# Reading a minibinder interface on a YbaY family lipoprotein

A tyrosine sits in a loop beside the β-strands of this binding site, offering both an aromatic face and a hydroxyl. It belongs to our target, a YbaY family lipoprotein from Chromobacteriaceae.

Target sequence: MMHDLARRLLIAGATVWLAACASTGHYQPATVSGQVISPVALPAATTAVQIRLLDVSRDGAPARLLAEQTLERPARFPAPFSLIYDRQAVKSDGHYQLEVEIFVDGQLRLQSPHAAPVDLSAAHPVAAIEVKMLGVK

Starting binder, 78 residues: SEEEEKKEIEKIIKKFKKLIKKYEEKNGGDFEVKRNAVRRFLRRLRKNTNFPVQLQFLRLSDGSPRFYLQLLPPEESQ

Predicted structure:
């Protein structure tokens, strides 16, 4: 654990909460925590991991993007993430999923093979998401 | 030096926060369009500098976007 300048890793929910969530309206920040697991080594300098939280509550309708975190040049795999979303945008009878894509040199190379359902009603939603190489079955 | 790097980073963060706030406060417009605009700016910035901040996007209940700046994960290494 190392600290330089303002580069602190304790992406503690409290820090993010205080810095960002003192905003307007009825916004209520919450997080989904987890890690992204890659089956292969990836070149950190050109790798980006995109985690998306999708609302899939309406059958037959396109998924609705609720939140997205991009981890650029992740220090390691498994790559930890803490995705922030608005609790007010979540319905108690809704259905939500996480999707992960990994880009190398700006090109999509890996993705989660299945949508990963997530229970946003849990006090501390967590997920471990494995990805697979594209174009290899 | 460390002090010069810190001051430069702080200036860039201030500019980026102003851009973010602009897109958060704009009336109308599609969430995806706003997200892509801020995302393109960050990509251009990171292409030319080792900017230590990442961005998250989220949709508020009224459909409007919110953007958060996050420090890069701590490095005990390279």
């Amino acid at each position: 654990m190392m600290h330089d300048l303002a580069r602190r890793l304790l992406i503690a929910g409290a820090t993010v909460w205080l810095a960002a969530c003192a905003s307007t309206g009825h916004y209520q920040p919450a997080t989904v925590s987890g890690q992204v697991i890659s089956p292969v080594a990836l070149p950190a300098a050109t790798t980006a991991v995109q985690i998306r939280l999708l609302d899939v509550s309406r059958d037959g309708a396109p998924a609705r993007l609720l939140a997205e975190q991009t981890l650029e040049r992740p220090a390691r795999f498994p790559a930890p993430f803490s995705l922030i979303y608005d609790r007010q945008a979540v319905k108690s009878d809704g259905h939500y999923q996480l999707e992960v894509e990994i880009f190398v040199d700006g090109q999509l190379r890996l993705q989660s093979p299945h949508a990963a359902p997530v229970d946003l009603s849990a006090a501390h939603p967590v997920a471990a998401i494995e990805v697979k190489m594209l174009g290899v079955k | 030096s460390e002090e010069e790097e810190k001051k430069e980073i702080e200036k860039i963060i201030k500019k980026f926060k102003k851009l973010i706030k602009k897109y958060e406060e704009k009336n109308g417009g599609d969430f995806e369009v706003k997200r892509n605009a801020v995302r393109r700016f960050l990509r251009r910035l990171r292409k030319n500098t080792n900017f230590p901040v990442q961005l998250q996007f989220l949709r508020l209940s009224d459909g409007s976007p919110r953007f958060y700046l996050q420090l890069l994960p701590p490095e005990e290494s390279q």

All structures here are models, and each effect on binding is a computed judgment of the interface rather than a measurement.

The binder's first strand pairs with target L66 and E68. Its second strand meets the tyrosine, target Y27, and its second helix reaches target L65, E68 and E72. Substitutions always refer to the binder. Each variant is compared with the current lead, initially the starting design.

## 1. Q56N+S61G

Q56N+S61G is predicted to diminish binding sharply. In the lead, binder Q56 hydrogen-bonds to the backbone of target S82 and I84, while loop residue S61 rests against target Q88 and A89. With both shortened, the model finds no reliable placement, and neither substitution can be singled out.

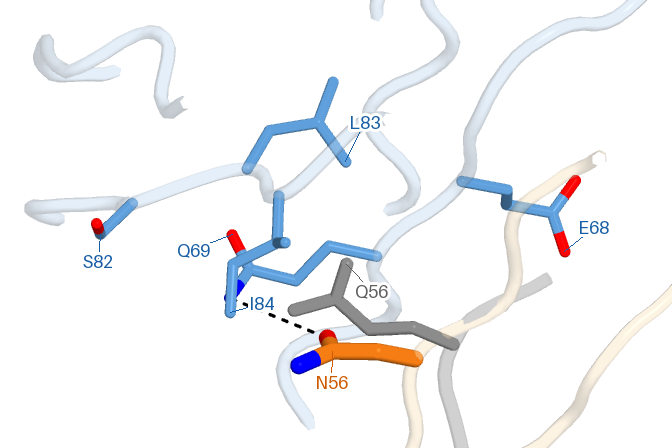
Q56N near target Q69, S82 and I84, with the old side chain gray, the new one orange and target residues blue. Only one of the repeated predictions is pictured each time, with dashes for its possible hydrogen bonds; the discussion ignores those that don't recur across predictions.

## 2. F57H+Q70Y

The predicted effect of F57H+Q70Y is negative. On the binder's first strand, histidine keeps the backbone pairing with target E68 but loses phenylalanine's packing there. On the second, tyrosine gives up a hydrogen bond to target Q69 and only grazes target I84. Either loss could matter, and the binder also shifts.

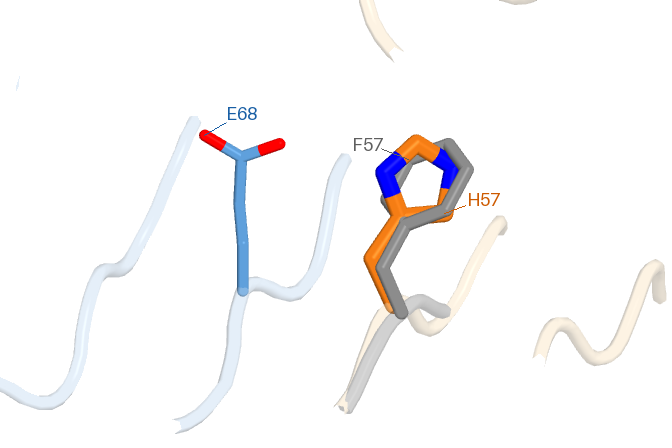
F57H beside target E68.

## 3. R66T+L71D

For R66T+L71D, the predicted effect is strongly negative, with no dependable pose. Binder R66 had packed against target Y27, while binder L71 only brushed target I11. Aspartate is generally a poor strand former and may unsettle the second strand, but threonine could also be responsible.

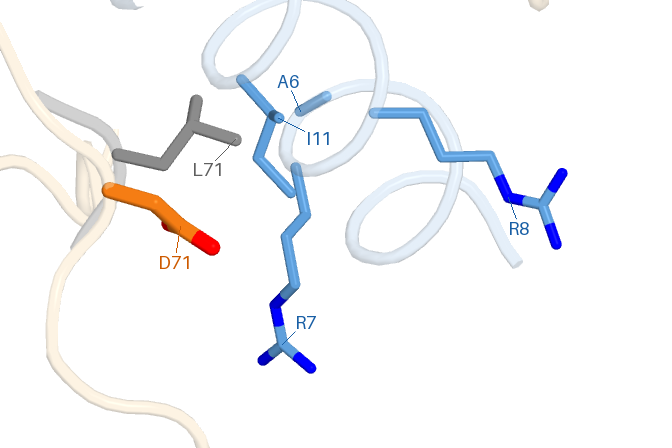
L71D near target R7, R8 and I11.

## 4. Q56N

Q56N alone is predicted to diminish binding. Asparagine, one methylene shorter, hydrogen-bonds to target Q69 but no longer contacts target S82, L83 or I84, and the pose moves. In this setting, glutamine's reach seems useful.

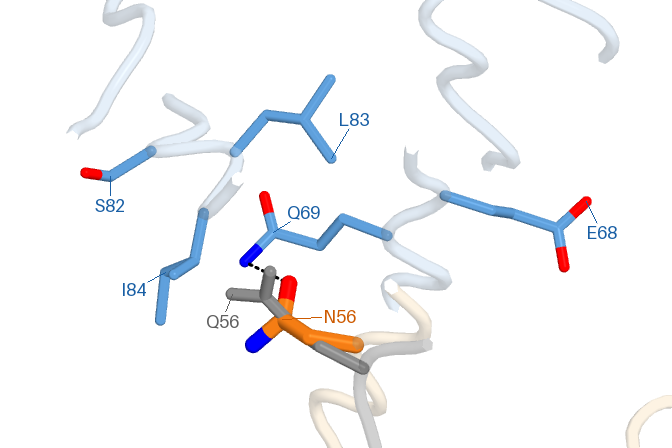
Q56N with target Q69, S82, L83 and I84.

## 5. P52S+F57M

P52S+F57M is predicted to boost binding and becomes the current lead. Binder P52 had no stable contact, whereas serine hydrogen-bonds to the backbone of target R73. Methionine preserves both pairing and packing with target E68. As the pose adjusts, binder L42 meets target T70 and the backbone of binder R46 bonds to target R73. Better anchoring at this end is plausible, though the substitutions are not tested separately.

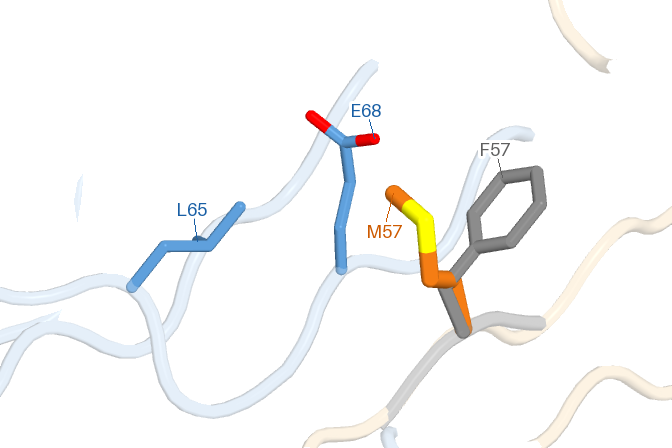
F57M beside target L65 and E68.

## 6. F31Y+R66E

F31Y+R66E leaves predicted binding about the same, so the lead stays. Helix residue 31 loosens its contact with target L65. Glutamate at binder 66 still packs against target Y27 and adds a hydrogen bond to target H26, suggesting that positive charge is dispensable there.

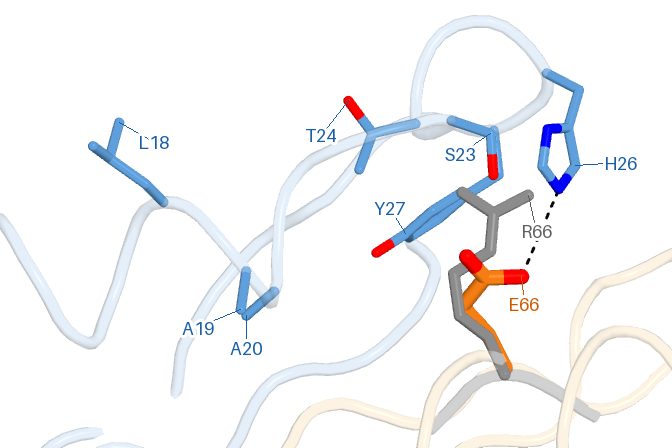
R66E near target A19, H26 and Y27.

## 7. F31Q+Y68L

A large negative effect is predicted for F31Q+Y68L. Glutamine loses phenylalanine's packing on target L65. Leucine, on the second strand, loses tyrosine's hydrogen bond to target Y27 and its packing on target W17 and I84. Both aromatic contacts go at once, so the cost cannot be divided.

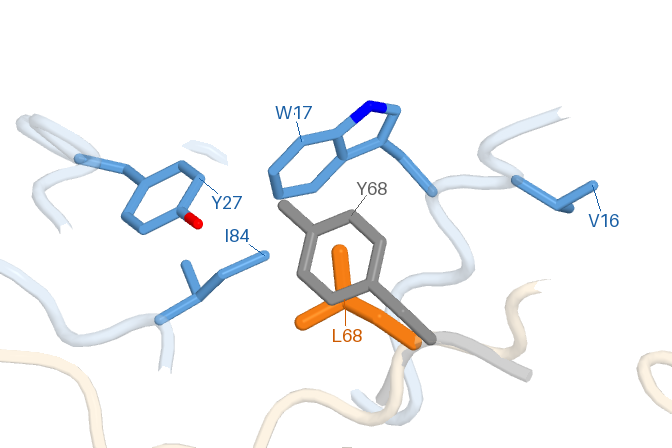
Y68L with target W17, Y27 and I84.

## 8. L60K

L60K is predicted to diminish binding greatly. At this first-strand position, leucine packs against target Y27 and D86. Lysine keeps the Y27 contact but hydrogen-bonds to target S23 instead of pairing with the acidic D86. The pose shifts, and binder L42 and R46 lose contacts with target T70 and R73. A nearby opposite charge does not guarantee a salt bridge.

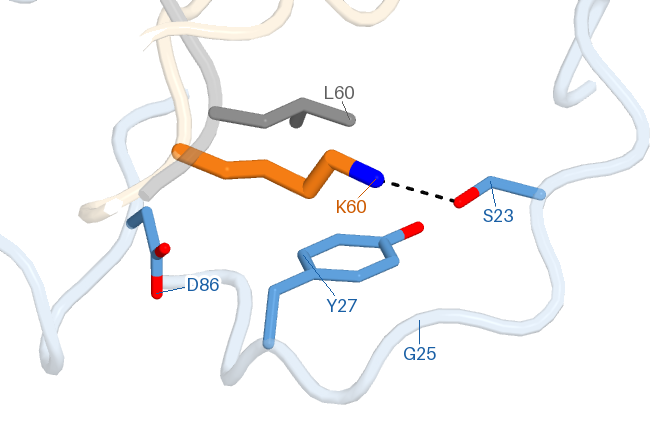
L60K among target S23, Y27 and D86.

## 9. Y68F

With Y68F, the predicted effect is strongly negative, and the binder has no convincing placement. Only a hydroxyl is removed, the group able to hydrogen-bond to target Y27. That bond probably helps position the binder, which also fits the result with leucine.

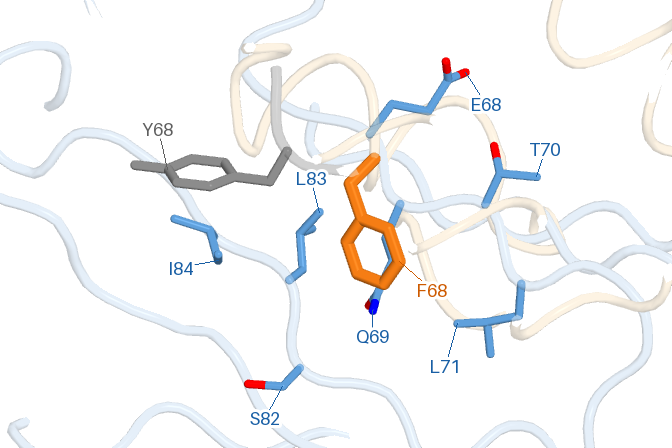
Y68F, laid onto the earlier design's pose, with target Q69, L83 and I84.

## 10. R35H+S61Q+L71V

R35H+S61Q+L71V makes no clear difference to predicted binding and is not kept. Histidine trades the helix's salt bridge with target E68 for a hydrogen bond, while removing a positive charge near target R52. Glutamine retains the loop's backbone bond to target D86 and adds a bond to the backbone of target Q88. Valine loses a backbone pairing with target A14. Gains and losses may cancel.

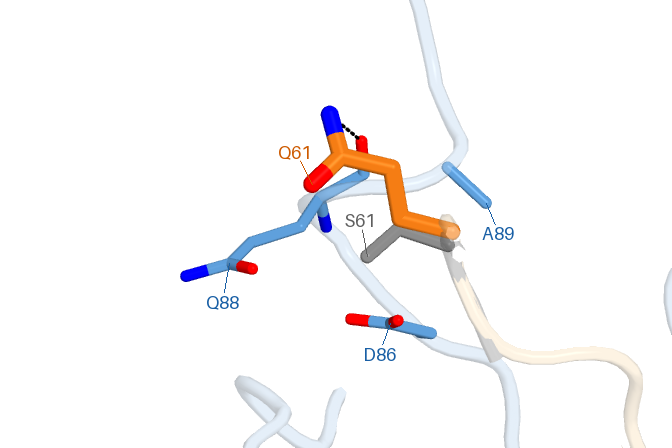
S61Q beside target D86, Q88 and A89.

## 11. I9V+R66F

I9V+R66F is predicted to diminish binding substantially. Valine in the first helix loses a faint contact with target A14. Phenylalanine still packs against target Y27, exchanging target A19 for C21. These modest changes do not explain so large a drop.

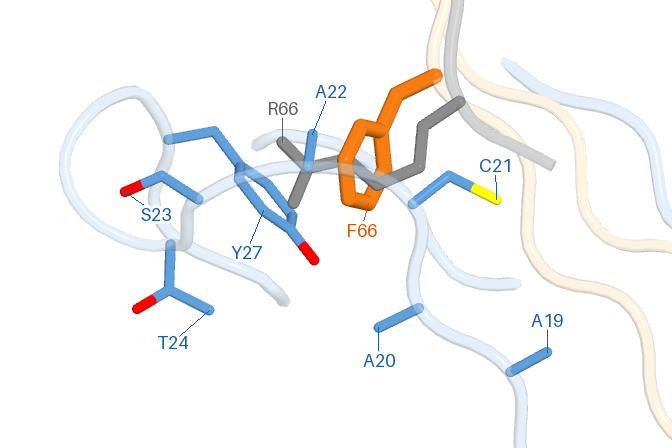
R66F near target A19, C21 and Y27.

## 12. L42K

For L42K, the predicted effect is negative. Lysine keeps this helix position's packing on target T70 and adds a salt bridge to target E72, but the pose shifts. The ion pair may not repay the cost of stripping water from a charged group.

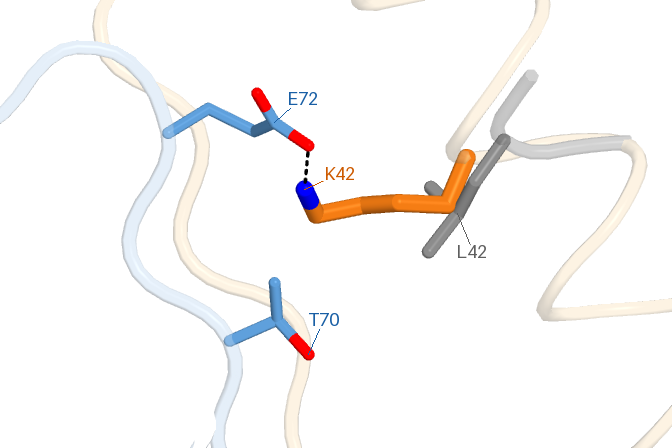
L42K beside target T70 and E72.

## 13. R66Y

R66Y is predicted to diminish binding. Tyrosine packs against target A19 and Y27 just as arginine does, so the contacts offer no explanation. Taken with the phenylalanine and glutamate variants, this hints that binder 66 suits a long, flexible, polar side chain better than a ring.

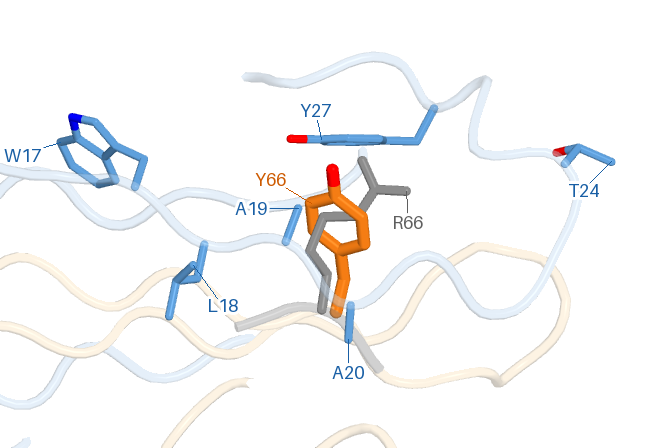
R66Y near target A19 and Y27.

## 14. L60F

L60F also has a negative predicted effect. The ring touches target Y27 and D86 as leucine does, but the pose moves: binder L58 loses target D86, and binder Y68 loses target I84. Extra bulk may displace these neighbors. Leucine thus outperforms both a charged and an aromatic replacement.

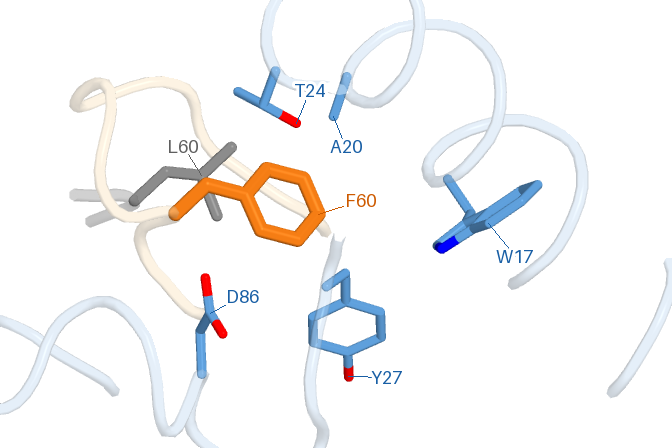
L60F with target Y27 and D86.

## 15. R46A

R46A is predicted to boost binding and becomes the current lead. In the previous lead, this helix arginine contributes only a backbone hydrogen bond to target R73. Alanine keeps that bond and packs against target E72. Removing a long, positive side chain near a target arginine may ease the fit.

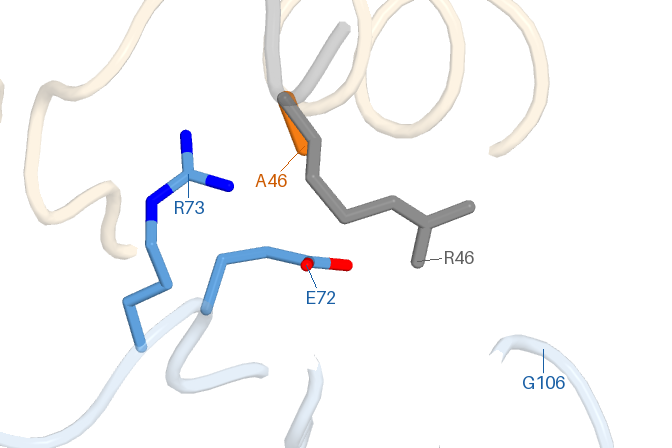
R46A beside target E72 and R73.

## 16. V53I+Q54F+L69Y

The predicted effect of V53I+Q54F+L69Y is negative. Isoleucine preserves the first strand's contacts with target E72, and binder 69 has no stable target contact either way. Phenylalanine replaces a hydrogen bond to target Q69 with packing, while binder Q56 loses its bond to target S82. The disturbed polar network is a possible cause, though no substitution is isolated.

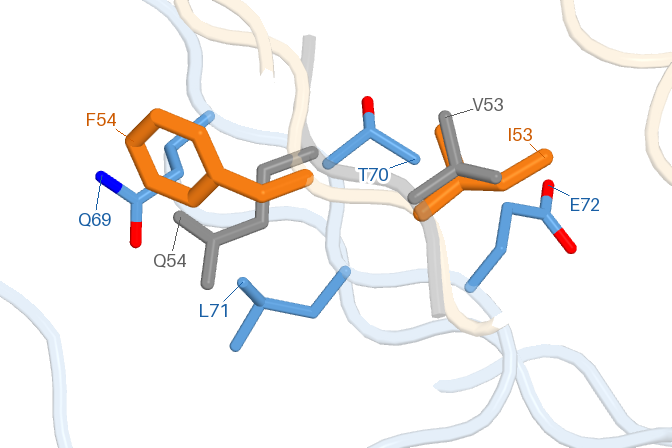
Q54F and V53I along target Q69, T70, L71 and E72.

## 17. R39L+Q56N+L58V

R39L+Q56N+L58V is predicted to boost binding and is kept. Helix residue 39 sheds its charge and only skims target Q50, E68 and T70. Valine releases target A67 but still packs against target Y27, I84, Y85 and D86. Asparagine loses the bond to target S82 yet, unlike in variant 4, holds the one to I84. Its effect appears to depend on its surroundings, and the gain belongs to the combination.

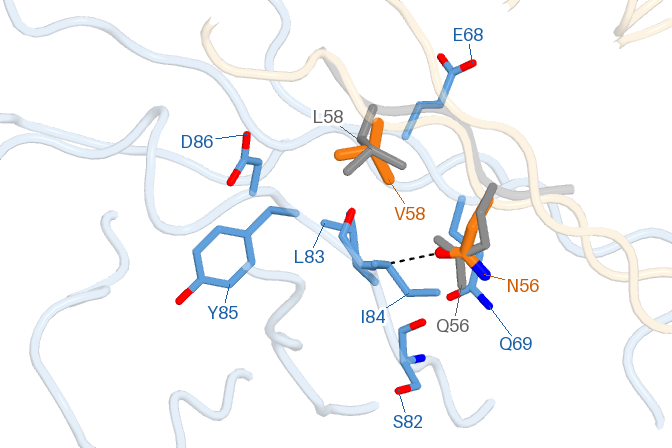
L58V and Q56N near target Q69, I84, Y85 and D86.

## What the predictions favor

The best design overall carries R39L+R46A+P52S+Q56N+F57M+L58V. Its interface is modelled with confidence, and its predicted binding is far better than that of the start.

Final sequence: SEEEEKKEIEKIIKKFKKLIKKYEEKNGGDFEVKRNAVLRFLRRLAKNTNFSVQLNMVRLSDGSPRFYLQLLPPEESQ

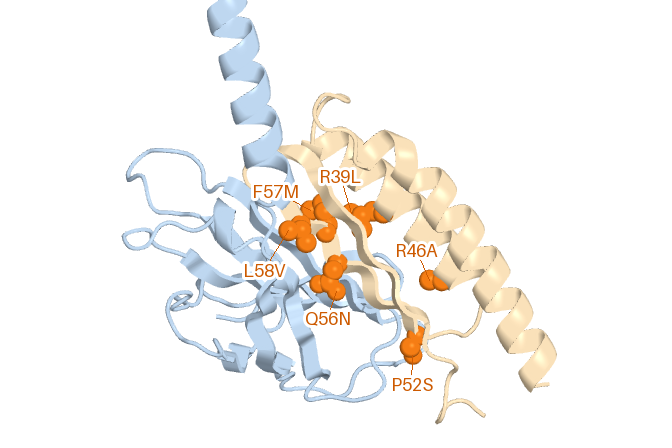
The final complex, with the target pale blue, the binder pale orange and side chains that differ from the start as orange spheres.

The predictions favor a paired strand, with binder 53, 55, 57 and 59 bonding to the backbone of target E72, T70, E68 and L66. Along it, methionine at 57 covers target L65 and E68, while amide side chains at 54 and 56 reach target Q69 and I84.

Around target Y27, they favor aliphatic side chains at binder 58 and 60, a flexible polar residue at 66, and especially tyrosine at 68. Near target T70 to R73, they favor leucine at binder 42 and small residues at 46 and 52.

The changes to avoid, on these predictions, are removing the hydroxyl at binder 68, placing rings at 60 or 66, and introducing lysine at 42 or 60, even with an acidic target residue nearby.